# A nanobody against 5-carboxymethyl-2-hydroxymuconate isomerase

A proline sits in a short helical stretch of *Flavobacterium* 5-carboxymethyl-2-hydroxymuconate isomerase, with a glutamate beside it and nonpolar and charged side chains all around. This surface was the site for a nanobody binder. All structures and binding outcomes described here came from computer prediction, and none was measured.

Target sequence: MPNFIIECSENVLRLKSADDIMQEVFNSALSTDLFTAPEIKVRINPFSHYNNGNTLSDFIHVFGYIMEGRNEEQKNNLSKAIVTKLNTILPEVKSISMNIDDFQKAGYFNCKMI

Starting nanobody: QVQLVESGGGLVQAGGSLRLSCAASGSSISLYDMGWYRQAPGKQREVVATSSTDGDTYYADSVKGRFTISRDNDKNTVDLQMNNLKPEDTADYYCRADPPEDLAPGERYWGQGTQVTVSS

A model of the two together, with the target as the first chain:
């Protein structure tokens, strides 16, 4: 179950709407062919208080959590696709980054597994 | 091992309708996220519609309101009803079965495709 949590400075949402940003992240994740559309979850948290290298410069960081079993190339293609899209639609934001962590199957459970 | 066979493609005039069907064998579609994909000449393959094991559906923006995906677990089929067809819908259409829950690549199955041509 891939989860993409977007953290950003609040001003980013004045440059482009939350819905548009989330939709582009969804579309980018879907384009990698690693996931089916119903599996992809995206949400966004804007921050009004932050310190970005001792400045108030705009930032975007995406936390990606995906089920274990993908290789290094697949993960790199995923983060590259999302960061590239965000850089294209928000060129004013100089700090755009993403990481990917695996869910271990042993610790994962959802209500459909009951 | 799942085998998928598409049918229902053909030539249709713009504004017309077609119903594509994907017949599965070797396993029940109830175990899979099912989808329809298309590839126009010279373009990358793209998702058209998907149906999850839980009944959730997804449609590409270009087909929303015109196309409907449906499952029939008894017949082991997944259909795509395509209404108000446009010339840009011209493509080879493929059925795909994906295991749910982010399983490893290589467990998905493709059909051979069926061609849809929409004339103006």
């Amino acid at each position: 179950m891939p989860n993409f949590i977007i953290e950003c400075s609040e001003n980013v949402l004045r440059l482009k709407s939350a819905d548009d940003i989330m939709q582009e992240v969804f579309n980018s994740a879907l384009s990698t062919d690693l996931f089916t559309a119903p599996e992809i979850k995206v949400r966004i948290n804007p921050f009004s208080h932050y310190n970005n290298g001792n400045t108030l410069s705009d930032f975007i960081h995406v936390f990606g959590y995906i089920m274990e079993g993908r290789n290094e190339e697949q993960k790199n293609n995923l983060s590259k696709a999302i960061v590239t899209k965000l850089n294209t639609i928000l060129p004013e934001v100089k700090s755009i980054s993403m990481n990917i962590d695996d869910f271990q199957k042993a610790g994962y459970f959802n209500c459909k597994m009951i | 091992q799942v085998q998928l066979v598409e049918s229902g493609g053909g030539l249709v005039q713009a504004g017309g309708s077609l119903r594509l069907s994907c017949a599965a064998s070797g396993s029940s579609i109830s175990l899979y996220d099912m989808g329809w994909y298309r590839q126009a000449p010279g373009k990358q393959r793209e998702v058209v519609a998907t149906s999850s094991t839980d009944g959730d559906t997804y449609y590409a923006d270009s087909v929303k309101g015109r196309f409907t995906i449906s499952r029939d677990n008894d017949k082991n089929t997944v259909d795509l009803q395509m209404n108000n067809l446009k010339p840009e819908d011209t493509a080879d259409y493929y059925c795909r079965a994906d295991p749910p829950e982010d399983l490893a690549p290589g467990e998905r199955y493709w059909g051979q495709g069926t061609q849809v041509t929409v004339s103006s």

Residues are numbered sequentially along each chain, without an antibody numbering scheme. In the starting model, the binder's S52 rested on that proline, the target's P38, and its Y58 covered the target's F26, L30 and A37. The binder's R96 and R108 formed salt bridges with the target's D33, while its own D33 lay near the glutamate, E39.

Every mutation below was in the binder. Each design was built on the running best and compared with it, and only designs that ranked better were carried forward.

## D98I + A104P

D98I + A104P ranked worse than the start. In CDR3, D98 had packed against the target's T36, and A104 had grazed its G69. The variant had no reliable pose, so the loss could not be assigned to either the missing carboxylate or the stiffer backbone.

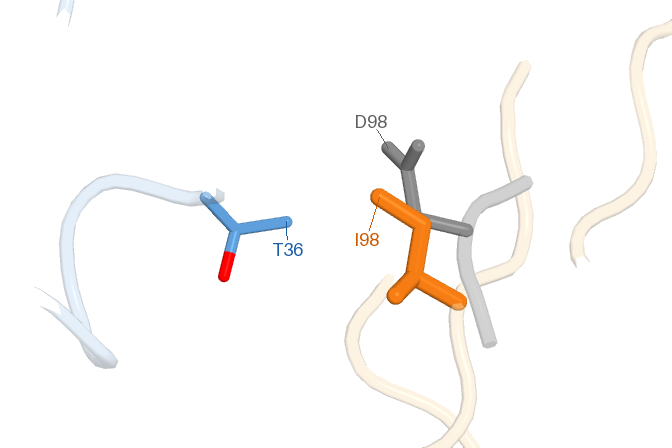
D98I near the target's T36, with the old side chain gray, the new one orange and target residues blue. Throughout, dashed lines are the polar contacts of just the one model drawn; the text counts only contacts that most of the models share.

## D98S + A104L

D98S + A104L was predicted to bind more weakly. Serine shortened the side chain facing the target's T36, and leucine added bulk near its G69. The binder could not be placed with confidence, and either change might have been responsible.

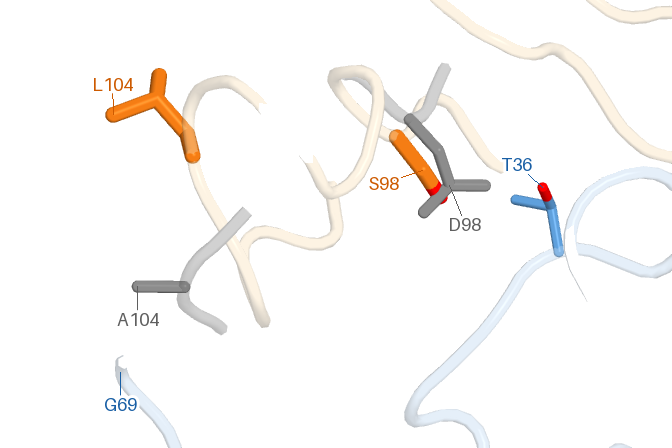
D98S + A104L with the target's T36 and G69.

## D98E

D98E alone ranked worse, with no dependable pose. Glutamate kept the charge and added only a methylene, which suggested that aspartate's particular size and shape mattered against the target's T36.

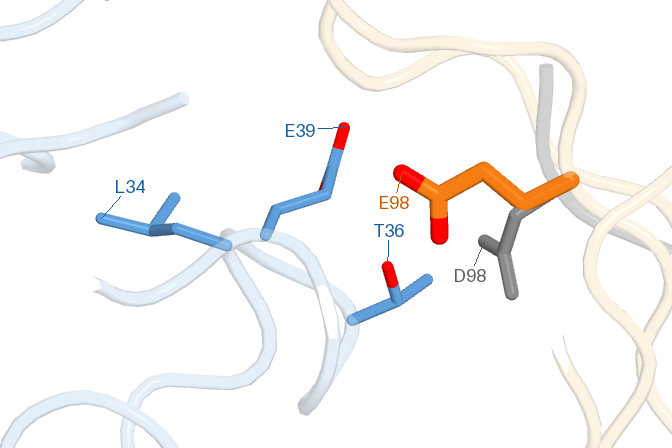
D98E among the target's L34, T36 and E39.

## Y58M

Y58M was predicted to bind more weakly, and its placement was uncertain. This CDR2 tyrosine had spanned the target's F26, L30 and A37. Methionine is also hydrophobic, but its flexible chain probably covered the patch less well than a flat ring.

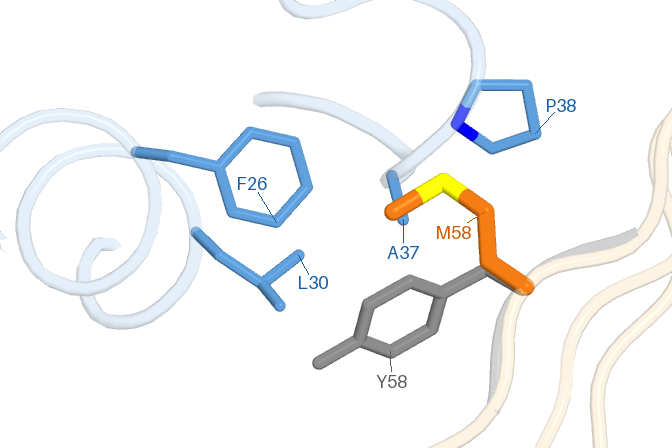
Y58M laid onto the earlier pose, facing the target's F26, L30, A37 and P38.

## S52P + P100G + D102E

S52P + P100G + D102E ranked worse and gave no convincing pose. S52 had packed on the target's P38, P100 had brushed its E39, and D102 had made backbone hydrogen bonds with its E39 and R70. Adding a proline to CDR2 and removing one from CDR3 could have disturbed both loops.

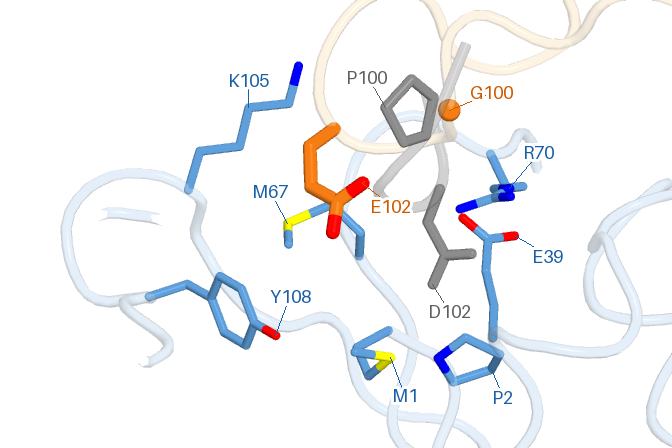
D102E and P100G laid onto the earlier pose, near target residues including E39, M67 and R70.

## S52P + P100G + E101K

S52P + P100G + E101K also ranked worse, again without a settled pose. The charge reversal replaced E101, which had a backbone hydrogen bond with the target's E39 and another hydrogen bond with its N110. The two mutations shared with the previous design might have explained both losses.

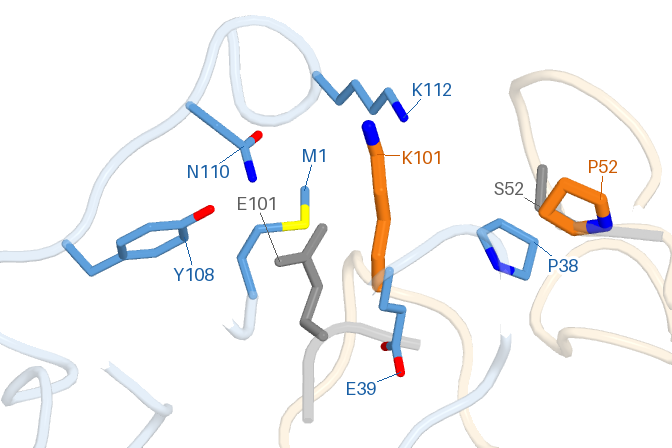
E101K and S52P laid onto the earlier pose, near target residues including P38, E39 and N110.

## R108K

R108K was predicted to bind more weakly. This CDR3 arginine had engaged the target's D33 through both a salt bridge and a hydrogen bond to its backbone. The lysine variant had no trustworthy pose, perhaps because an amine cannot match the reach and spread of a guanidinium group.

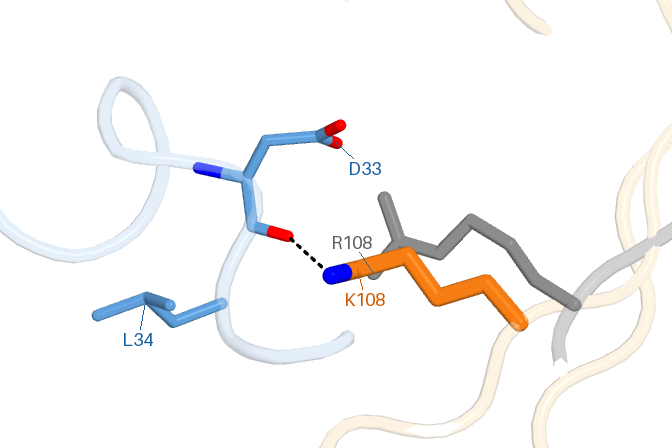
R108K beside the target's D33 and L34.

## D33Y + T53S + P100K

D33Y + T53S + P100K ranked better and became the running best. In CDR1, the binder's D33 had held a negative charge close to the target's E39, whereas Y33 packed against the target's T36, P38 and E39. Neither S53 nor K100 made a steady contact. Trading repulsion for packing was the likeliest explanation, although no design isolated it.

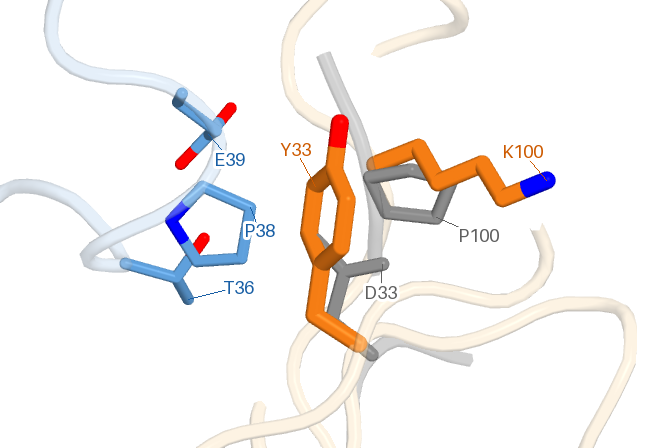
D33Y and P100K with the target's T36, P38 and E39.

## P99L

P99L ranked far worse than the new running best, and no reliable pose emerged. P99 had made no lasting contact with the target, so the contacts offered no explanation. Next to K100, the proline may have been holding CDR3 in shape.

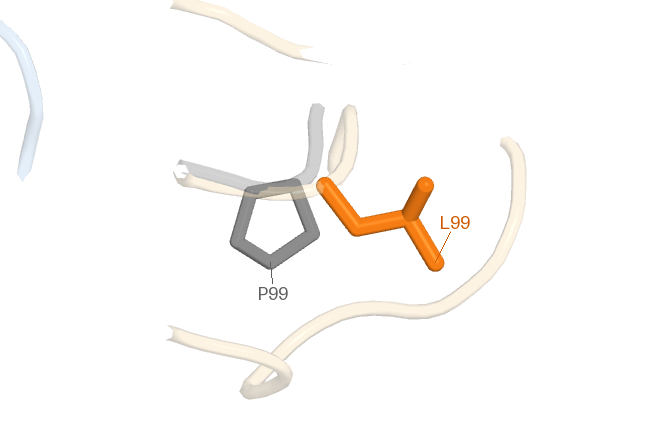
P99L, with no target residue close enough to be drawn.

## Y58R + P105R

Y58R + P105R was predicted to bind far more weakly, with no credible placement. One arginine replaced the ring on the target's nonpolar F26, L30 and A37. The other replaced a proline that had skimmed the target's K105, risking repulsion between positive charges. Either could have been costly.

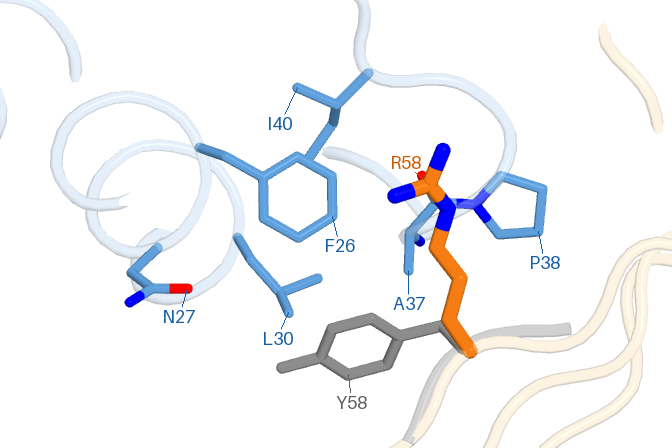
Y58R laid onto the earlier pose, near target residues including F26, L30 and A37.

## D98K + R108M

D98K + R108M ranked worse and left the pose uncertain. Lysine reversed the charge facing the target's T36, and methionine could not supply arginine's salt bridge to the target's D33. Both positions had already proved sensitive to milder changes.

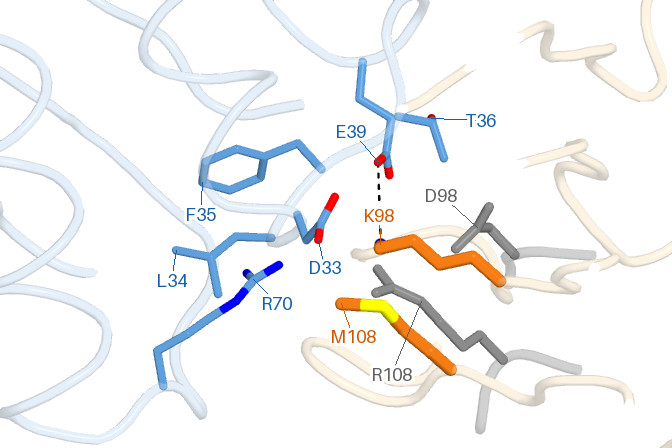
D98K + R108M near target residues including D33, T36 and E39.

## T50Q

T50Q was predicted to bind more tightly and became the running best. In CDR2, T50 had only just reached the target's A37 and P38. The longer glutamine packed on the target's T36 and hydrogen-bonded to the backbone of A37, so the gain probably came from an amide able to reach the main chain.

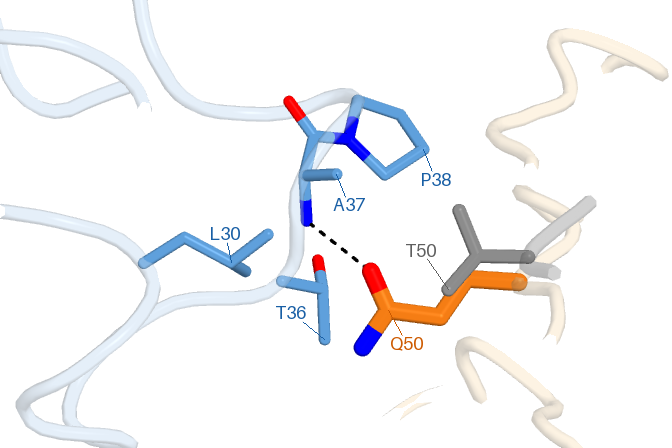
T50Q with the target's L30, T36, A37 and P38.

## Q50Y + R96H

Q50Y + R96H ranked far worse, without a dependable pose. A bulky ring replaced the amide bonded to the target's A37. Histidine, short and mostly neutral, was also a poor candidate to keep R96's salt bridge with the target's D33. The two effects could not be separated.

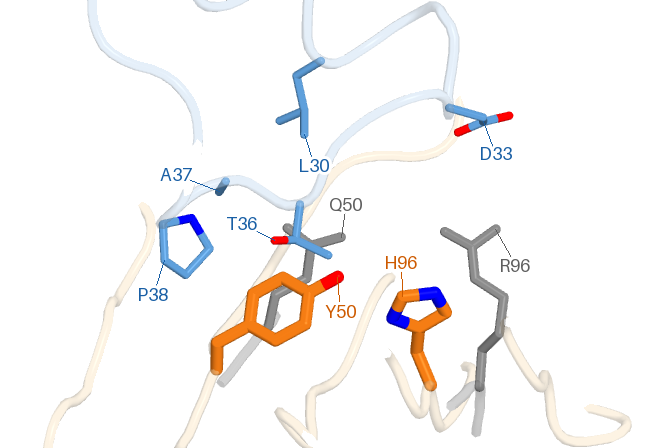
Q50Y + R96H near the target's L30, D33, T36, A37 and P38.

## Y58K + D98N + L103N

Y58K + D98N + L103N was predicted to bind far more weakly and could not be placed reliably. L103 had lacked a steady contact, making the other two mutations likelier causes. Lysine removed the ring from the target's F26, L30 and A37, and asparagine removed the charge next to its T36.

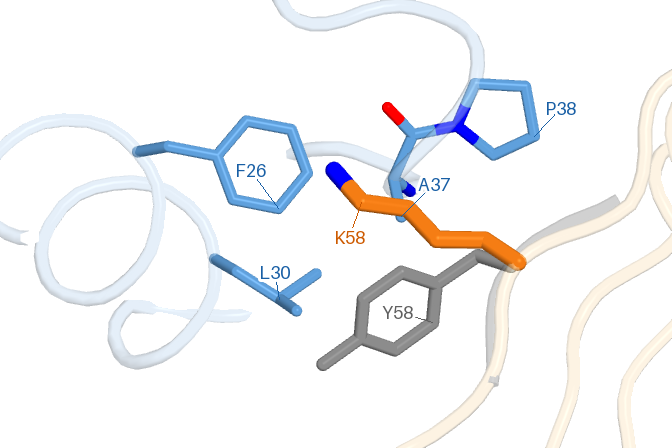
Y58K laid onto the earlier pose, facing the target's F26, L30, A37 and P38.

## D98N + D102S

D98N + D102S ranked far worse, with its pose unresolved. In the running best, D98 packed on the target's T36 and D102 hydrogen-bonded to its N110. Asparagine nearly preserves aspartate's shape, so the loss of one or both CDR3 carboxylates was a plausible cause.

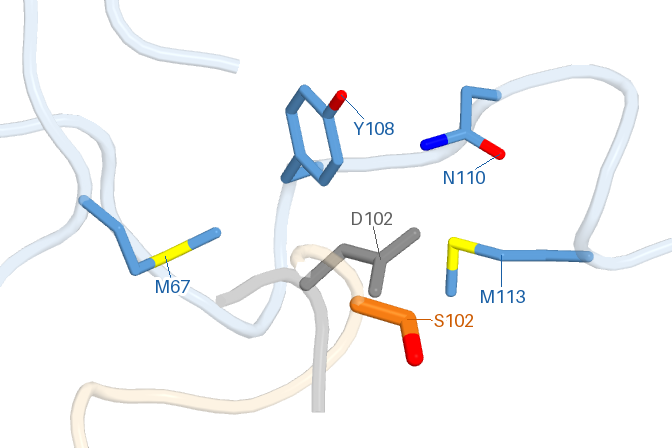
D102S among the target's M67, Y108, N110 and M113.

## M34L + Q50T + A104P

M34L + Q50T + A104P ranked far worse and yielded no convincing pose. Neither M34 nor A104 had been in steady contact with the target. Q50T undid the glutamine that reached the target's T36 and A37, which probably contributed, though the other two may have altered loop structure.

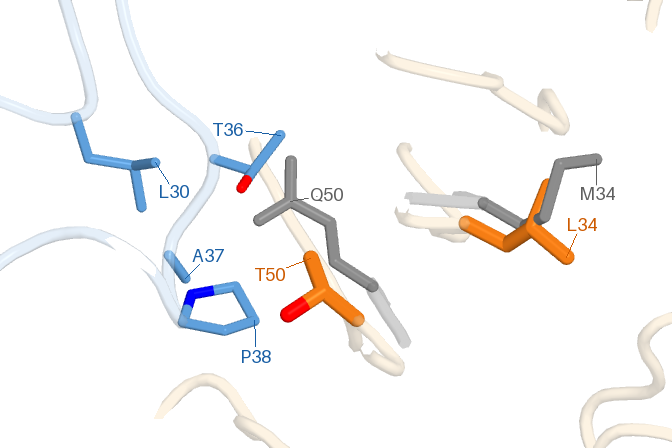
Q50T and M34L near the target's L30, T36, A37 and P38.

## P99L + K100P

P99L + K100P was predicted to bind far more tightly and became the running best. L99 made no steady contact, and the restored P100 only brushed the target's E39. The gains lay elsewhere: the binder's Y33 packed on the target's P38, E101 on P2, and D102 on M113.

P99L had ranked far worse beside K100, so CDR3 seemed to need a proline in this stretch to present its neighbours well. K100P was never tried alone, and leucine's share remained unknown.

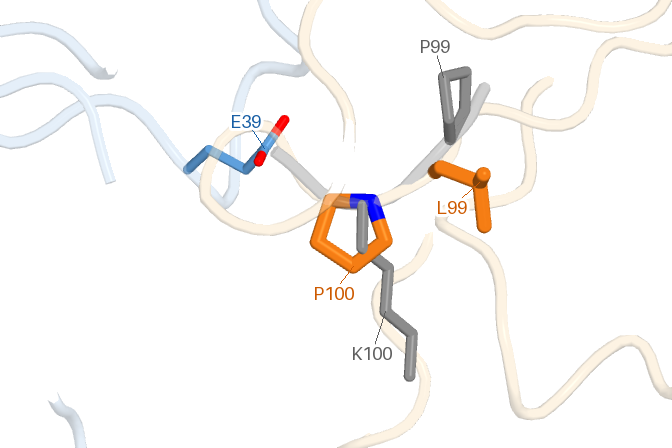
P99L + K100P with the target's E39.

## G106A

G106A ranked far worse. G106 had lightly touched the target's R70, while alanine made no steady contact. The binder's D102 lost its packing on the target's M113, L103 its backbone hydrogen bond with K105, and P105 its packing on M67.

The binder's Q50 and E101 gained packing on the target's P38 and M67, respectively, but E101 also came near the like-charged E39. The methyl group probably shifted a loop conformation that depended on glycine.

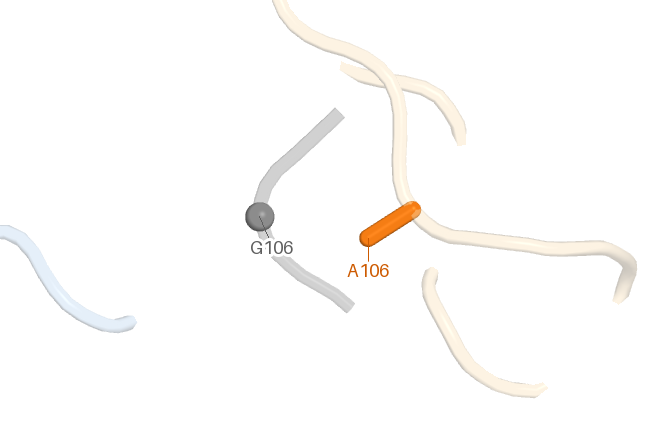
G106A with the old binder laid onto the new pose and no target residue close enough to be drawn.

## The final design

The best design was the one produced by P99L + K100P. It differed from the start by D33Y + T50Q + T53S + P99L, ranked far better, and had a confidently predicted interface.

Final nanobody: QVQLVESGGGLVQAGGSLRLSCAASGSSISLYYMGWYRQAPGKQREVVAQSSSDGDTYYADSVKGRFTISRDNDKNTVDLQMNNLKPEDTADYYCRADLPEDLAPGERYWGQGTQVTVSS

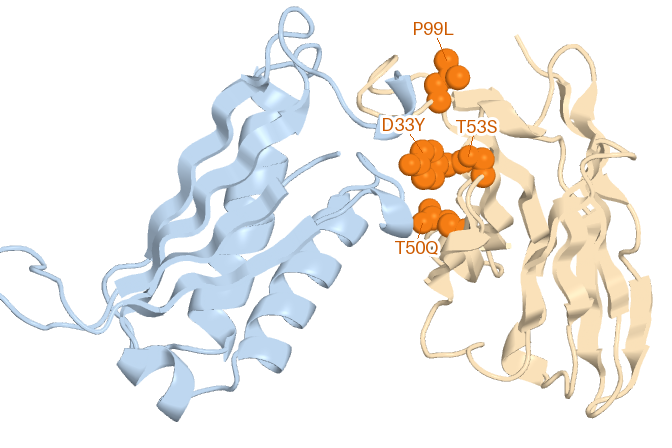
The final complex, with the target pale blue, the binder pale orange and side chains that differ from the start as orange spheres.

## What the predictions favored

Around the target's T36 to E39, the predictions favored close packing: an aromatic ring at binder position 33, glutamine at 50 reaching the A37 backbone, serine at 52 and aspartate at 98. The target's F26, L30 and A37 suited the binder's Y58. Its D33 suited arginines at binder positions 96 and 108, and its K112 paired with the binder's D54.

In CDR3, the final model had E101 forming a salt bridge with the target's R70, and D102 hydrogen-bonding to its N110 while packing on M1, Y108 and M113, despite lying near E39. The binder's L103 made a backbone hydrogen bond with the target's K105, and its P105 packed on M67 and R70. These contacts appeared to rely on loop shape, with proline at 100 and glycine at 106.

The predictions argued against flexible or charged replacements for the binder's Y58, against even the conservative D98E and R108K, and against adding a side chain at 106. More tentatively, they disfavored an acid at binder position 33 and a CDR3 with proline at neither 99 nor 100.